Student: A lysine on a target loop sits between the two antibody chains, touched by both. The protein is a VapC family toxin from Cyclobacterium, and the binder is an Fv, numbered sequentially along each chain.

Target: MKYLIDTHILLWYMVGDNRITQDTQTKIENIDNTVFLSNASLWEIAIKLNIGKLKLKGSLTDLEEYLNQKGFIILEFNFEDLETLQTLPFHHQDPFDRMIVSQAKSKSLEIITNDIQVLKYFG

Starting binder: VH: EVQLLESGGGLVQPGGSLRLSCAASGFTISGKAMGWVRQAPGKGLEWVSSISGSRGDTYYADSVKGRFTISRDNSKNTLYLQMNSLRAEDTAVYYCAKFLLYVGEDDDDYWGQGTLVTVSS VL: DIQMTQSPSSLSASVGDRVTITCRASQYIGSFLNWYQQKPGKAPKLLIYSASRLESGVPSRFSGSGSGTDFTLTISSLQPEDFATYYCQQDYSYPYTFGQGTKVEIK

Folding the sequences together gives this model.
């Protein structure tokens, strides 16, 4: 299975937060699954660190090492993703979530999220 | 206002047992990184034990492993340290602490005032 | 276990001085390094986390730097309330460990 996780799912997973369900944890940790993380999530994290909305243990270099060791694959967006984005219904305003949704749709990835606004894009 | 209030310290003979309590107020301990740090008289800080995450994974310093047990009661918002087979070198002020977990805007470090444990014949 | 070694063990300084304390880890710890301040009879207070980030309410005269194995705490202009003992602490891996402390005293 190929999954795309949102920013909050990554952060909660890193610290063992109970908002990660056992089902989600199993999907992330199963070696037969491929788990993607959007570069939009990394951009969101950097902004939140800069404006004081997020504390993160270690540096961004340490985060990069963590992602590599855990086998997360970073997705960069392309023009196909952007074409999907321009046609998305406007269920909410978050530009990072909307990019993540676009990548999930254009690349046929199953999104992992607890955000009801994000789930609206998948009917 | 966040508070961590330790209790249960005192004088105990070598080989004895004590149970330390840490009552938390102003936040919920469930899912947080909580632990104990001790300081022997005139000495530096030594991490003793932590409990972390909603699963309650526990970790111990080698000096206390097998003798001390950290636990929490989420319904009482209280952290415990059960100390068995106490030795003279366990004499210290024991601090209860909430450590940074490094997720979210409200992830601050907090410490109690400490409780003295004296292990002496 | 990761051993943390601070230098110096103590120093004497005057108000207004620039103070530098170093901390060395026995192995790589990335930026997983905290600095604590402790005054006599008080609990430790977190100053710096993740090697270089200030905790809320900590004056900007405190700064931290370094990564890997070598770390520095700097107080740019020492104030009367800064006379205390300072500890580094790694939270890279269990067991977490503290340095032995550096006592900063009035000259």

Tutor: That lysine is target Lys57, near Lys55. Every structure and binding outcome here is computed, not measured. Each variant is compared with the template, the best design so far.

Student: Light-chain Arg53 grazes target Leu49, and light-chain Asp91 packs against Lys57 and hydrogen-bonds to it through backbone. Would you keep light-chain R53W+D91W?

Tutor: Drop it; predicted binding suffers greatly, and no reliable pose emerges. Tryptophan may crowd Lys57, but either change could be responsible.

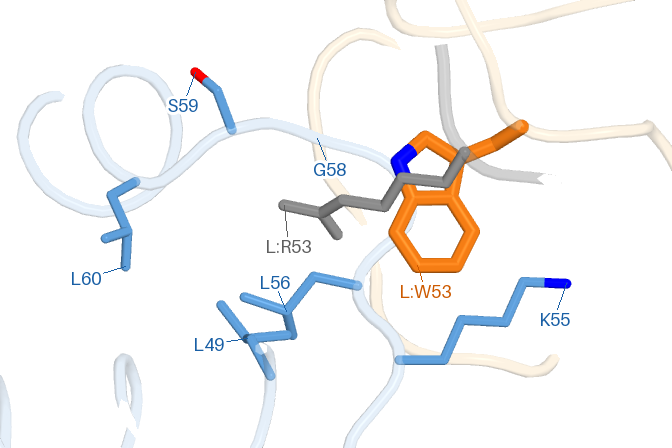
Light-chain R53W near target Leu49 and Gly58, with the old side chain gray, the new orange and target residues blue. Dashes in these pictures mark polar contacts in a single prediction; the text follows the consensus of the predictions, so the two can differ.

Student: Heavy-chain Ser54 rests against target Asn18. Verdict on heavy-chain S54M + light-chain D91P?

Tutor: Strongly detrimental in the prediction, with no dependable pose. Proline removes a charge beside target Lys57 and constrains the backbone, though methionine may contribute.

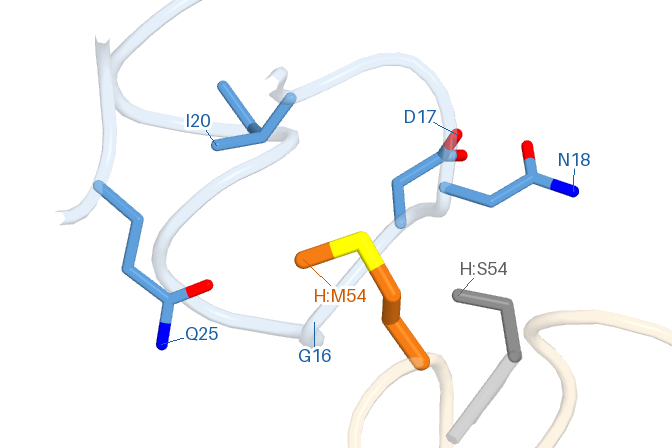
Heavy-chain S54M near target Gly16 and Asn18.

Student: Light-chain Ser50 hydrogen-bonds to the backbone of target Leu56 and Gly58. What does light-chain S50N+D91R do to binding?

Tutor: It sharply weakens predicted binding, leaving the pose uncertain. Arginine could repel target Lys57, and asparagine may not fit serine's space.

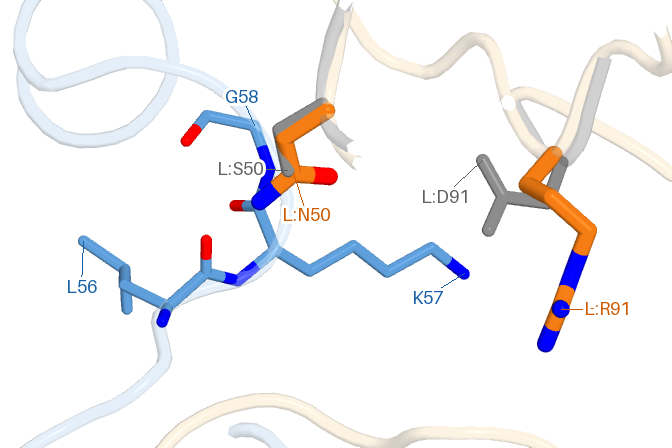
Light-chain S50N+D91R overlaid on the earlier pose, beside target Leu56, Lys57 and Gly58.

Student: Light-chain Phe32 lies against target Lys57, Gly58 and Asp62. Predict the outcome of F32Y on complex formation.

Tutor: Complex formation is predicted to be favoured, so this becomes the template. Tyrosine touches the same residues, while heavy-chain Val103 loses target Val15. A hydroxyl may suit the polar surroundings, but the contacts don't explain the gain.

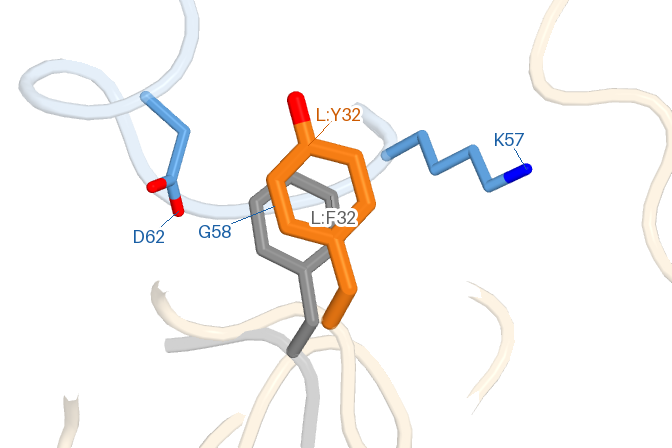
Light-chain F32Y beside target Lys57, Gly58 and Asp62.

Student: Heavy-chain Leu101 brushes target Val15 and Asp17, and light-chain Gly30 brushes Asp62. How does heavy-chain L101M + light-chain G30R look?

Tutor: Promising: predicted binding improves, and both carry forward. Methionine stays marginal, while arginine packs against target Asp62, forms a salt bridge with Glu65 and hydrogen-bonds to Gln69. Light-chain Tyr32 loses its Asp62 packing. Positive charge on this acidic helix probably helps, though it isn't tested alone.

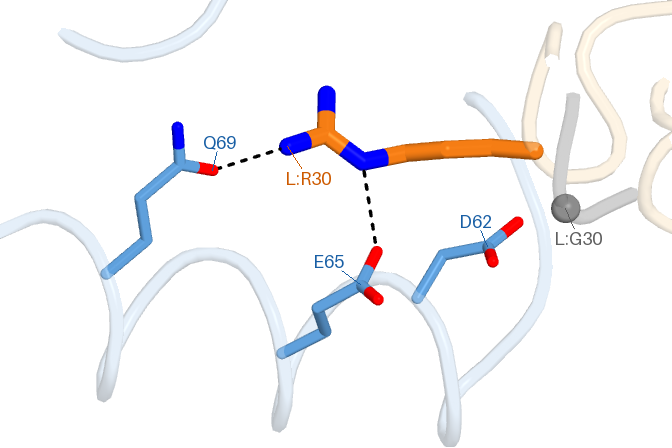
Light-chain G30R beside target Asp62, Glu65 and Gln69.

Student: Heavy-chain Tyr102 lies along target Lys55, Leu56 and Lys57. Would Y102L strengthen the grip?

Tutor: No, the predicted grip is much weaker, without a trustworthy pose. Leucine probably cannot replace the ring's broad surface.

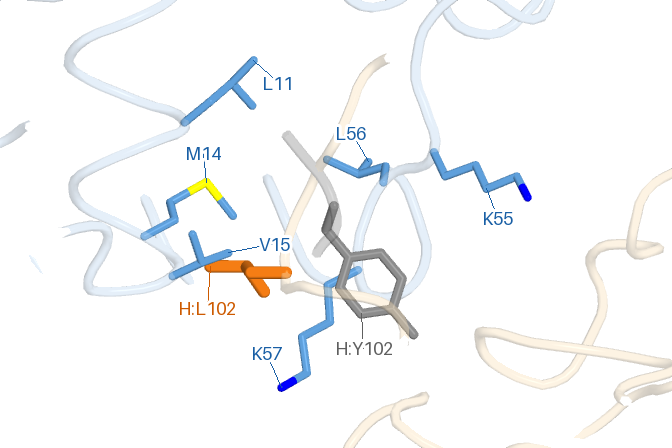
Heavy-chain Y102L overlaid on the earlier pose, near target Lys55, Leu56 and Lys57.

Student: Heavy-chain Asp108 forms a salt bridge with target Lys55. Keep or drop heavy-chain Y102V+D108S?

Tutor: Drop it; modelled binding falls steeply and the pose is unresolved. Both the ring and a charge partner disappear, and either loss might suffice.

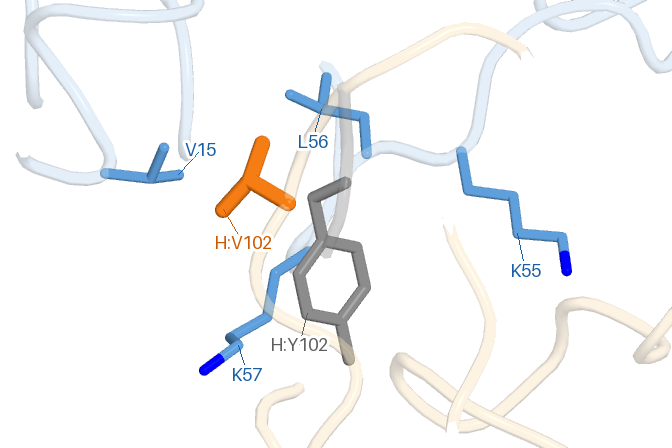
Heavy-chain Y102V near target Val15 and Lys55 through Lys57.

Student: Heavy-chain Ser52 has no stable target contact. Verdict on heavy-chain S52E+Y102W, again replacing the tyrosine along target Lys55 to Lys57?

Tutor: Beneficial in the prediction, giving a new template. The pose shifts: tryptophan packs against target Met14, Lys57 and Tyr66, with a backbone-to-backbone hydrogen bond to Lys57. Heavy-chain Ser54 and Leu100 gain hydrogen bonds to target Gly16 and Lys57 respectively, though some packing elsewhere goes. Heavy-chain Glu52 still makes no lasting contact, so the larger ring is the likelier, unproven, cause.

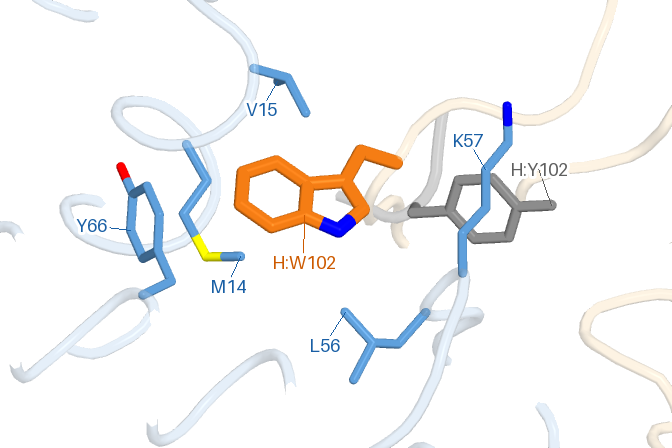
Heavy-chain Y102W near target Met14, Lys57 and Tyr66, with the old binder overlaid on the new pose.

Student: Light-chain Ser31 skims target Gly58 and Ser59, and light-chain framework Tyr49 leans on Lys55. What does light-chain S31T+Y49A do?

Tutor: It greatly weakens predicted binding, and no convincing pose remains. Alanine probably leaves the lysine's long side chain unsupported, though threonine could also matter.

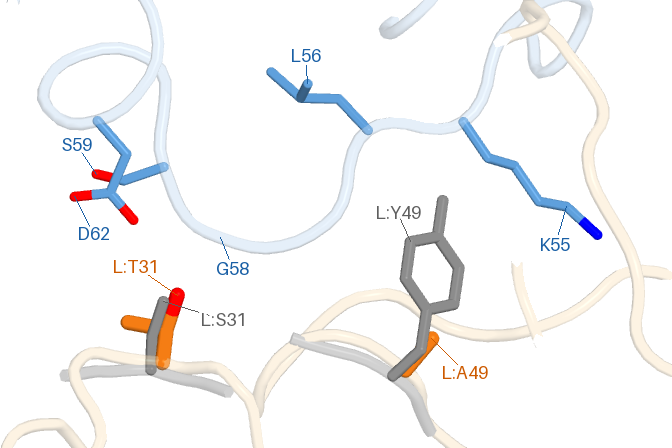
Light-chain S31T+Y49A overlaid on the earlier pose, near target Lys55, Gly58 and Ser59.

Student: Heavy-chain Leu100 packs against target Lys55 and hydrogen-bonds through backbone to Lys57. Your prediction for L100G?

Tutor: Complex formation is predicted to be strongly disfavoured. The backbone bond survives, but target Lys55 loses the packing, its salt bridge to heavy-chain Asp108 and its hydrogen bond to light-chain Ser56. Leucine seems to hold that lysine in place for its polar partners.

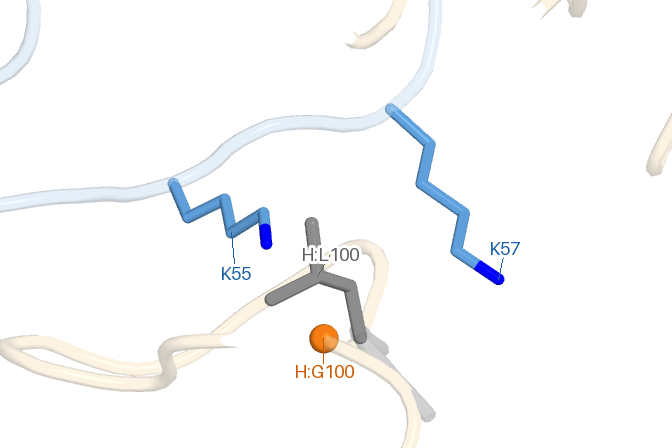
Heavy-chain L100G beside target Lys55 and Lys57.

Student: Heavy-chain Ser54 now bonds to target Gly16's backbone, and light-chain Asp91 forms a salt bridge with Lys57. How does heavy-chain S54I + light-chain D91S look?

Tutor: Poor; predicted binding deteriorates badly. Isoleucine still touches target Asn18 but loses the Gly16 bond, and serine offers Lys57 only a backbone hydrogen bond. Every variant replacing light-chain Asp91 fares badly, suggesting its charge matters, but each includes another change.

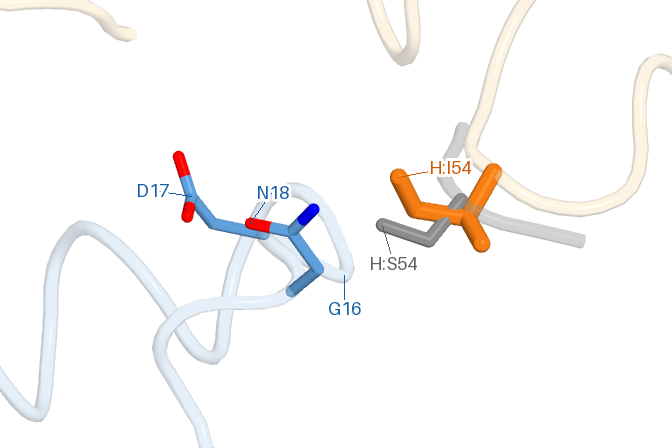
Heavy-chain S54I beside target Gly16, Asp17 and Asn18.

Student: Light-chain Tyr32 now hydrogen-bonds to target Asp62, while heavy-chain Asp108 still pairs with Lys55. Would heavy-chain D108A + light-chain Y32P strengthen the grip?

Tutor: No, it weakens the modelled grip considerably. Alanine scarcely reaches target Lys55, proline keeps Lys57 and Gly58 but loses Asp62, and light-chain Ser50 loses its bonds to the target backbone. New contacts to the lysines apparently cannot compensate.

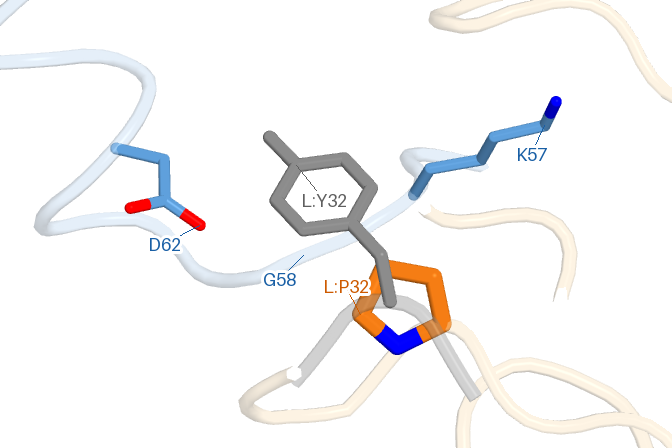
Light-chain Y32P near target Lys57, Gly58 and Asp62.

Student: The template's light-chain Ser50 still bonds to the backbone of target Leu56 and Gly58. Keep or drop S50E?

Tutor: Drop it; predicted binding suffers severely, with no settled pose. Despite nearby lysines, this spot probably needs a small hydroxyl against the backbone, which also fits the asparagine variant.

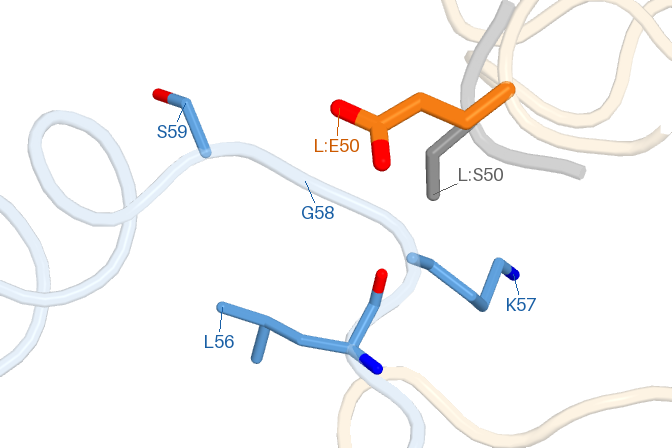
Light-chain S50E near target Leu56 through Ser59.

Student: Heavy-chain Ser30 grazes target Asn18, and heavy-chain Val103 nestles among Leu11, Met14, Leu54 and Leu56. Verdict on heavy-chain S30L+V103E?

Tutor: Predicted to be very detrimental, yielding no credible pose. Burying a charge in that hydrophobic patch is the likely cost, though the changes aren't separated.

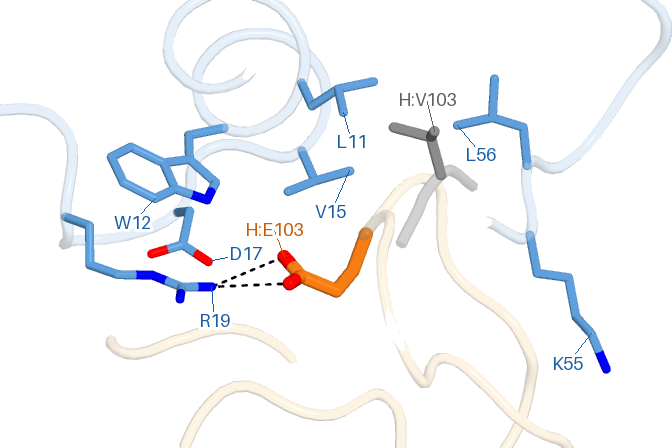
Heavy-chain V103E near target Leu11, Val15 and Leu56.

Student: Heavy-chain Gly104 pairs backbone to backbone with target Lys55. Heavy-chain Glu105 touches Leu54, hydrogen-bonds to His8 and forms a salt bridge with Lys48. What does heavy-chain G104T+E105L do?

Tutor: It weakens predicted binding, though less drastically. Threonine preserves the backbone bond, while leucine keeps only target Leu54. Losing the His8 and Lys48 interactions is the probable cause.

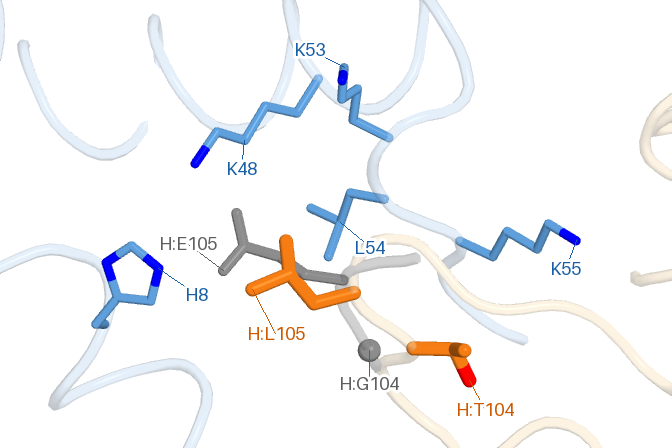
Heavy-chain G104T+E105L near target His8, Lys48, Leu54 and Lys55.

Student: Which design comes out best?

Tutor: The one with heavy-chain S52E+L101M+Y102W and light-chain G30R+F32Y. Its interface is confidently modelled, and its predicted binding is far better than the start's.

Final binder: VH: EVQLLESGGGLVQPGGSLRLSCAASGFTISGKAMGWVRQAPGKGLEWVSSIEGSRGDTYYADSVKGRFTISRDNSKNTLYLQMNSLRAEDTAVYYCAKFLMWVGEDDDDYWGQGTLVTVSS VL: DIQMTQSPSSLSASVGDRVTITCRASQYIRSYLNWYQQKPGKAPKLLIYSASRLESGVPSRFSGSGSGTDFTLTISSLQPEDFATYYCQQDYSYPYTFGQGTKVEIK

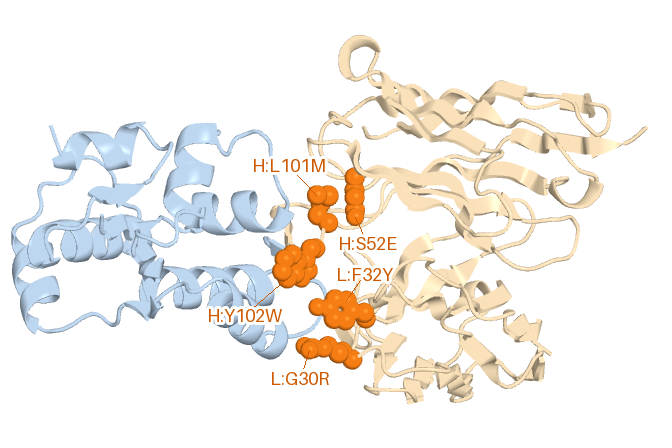
The final complex, target pale blue and binder pale orange, with changed side chains as orange spheres.

Student: So what does this target want?

Tutor: The predictions favour surrounding its lysines with both packing and negative charge: heavy-chain Leu100 and Asp108 with light-chain Tyr49 and Glu55 for target Lys55, and light-chain Tyr32 and Asp91 for target Lys57. They favour a large aromatic at heavy-chain 102 and a nonpolar residue at 103 for the hydrophobic patch, an acid at 105 for target Lys48, a small hydroxyl at light-chain 50, and probably arginine at light-chain 30 for target Asp62 and Glu65.

They argue against shrinking heavy-chain 100 or 102 and enlarging light-chain 50. On the less direct evidence of paired changes, also avoid removing those acids or putting charge into the hydrophobic patch.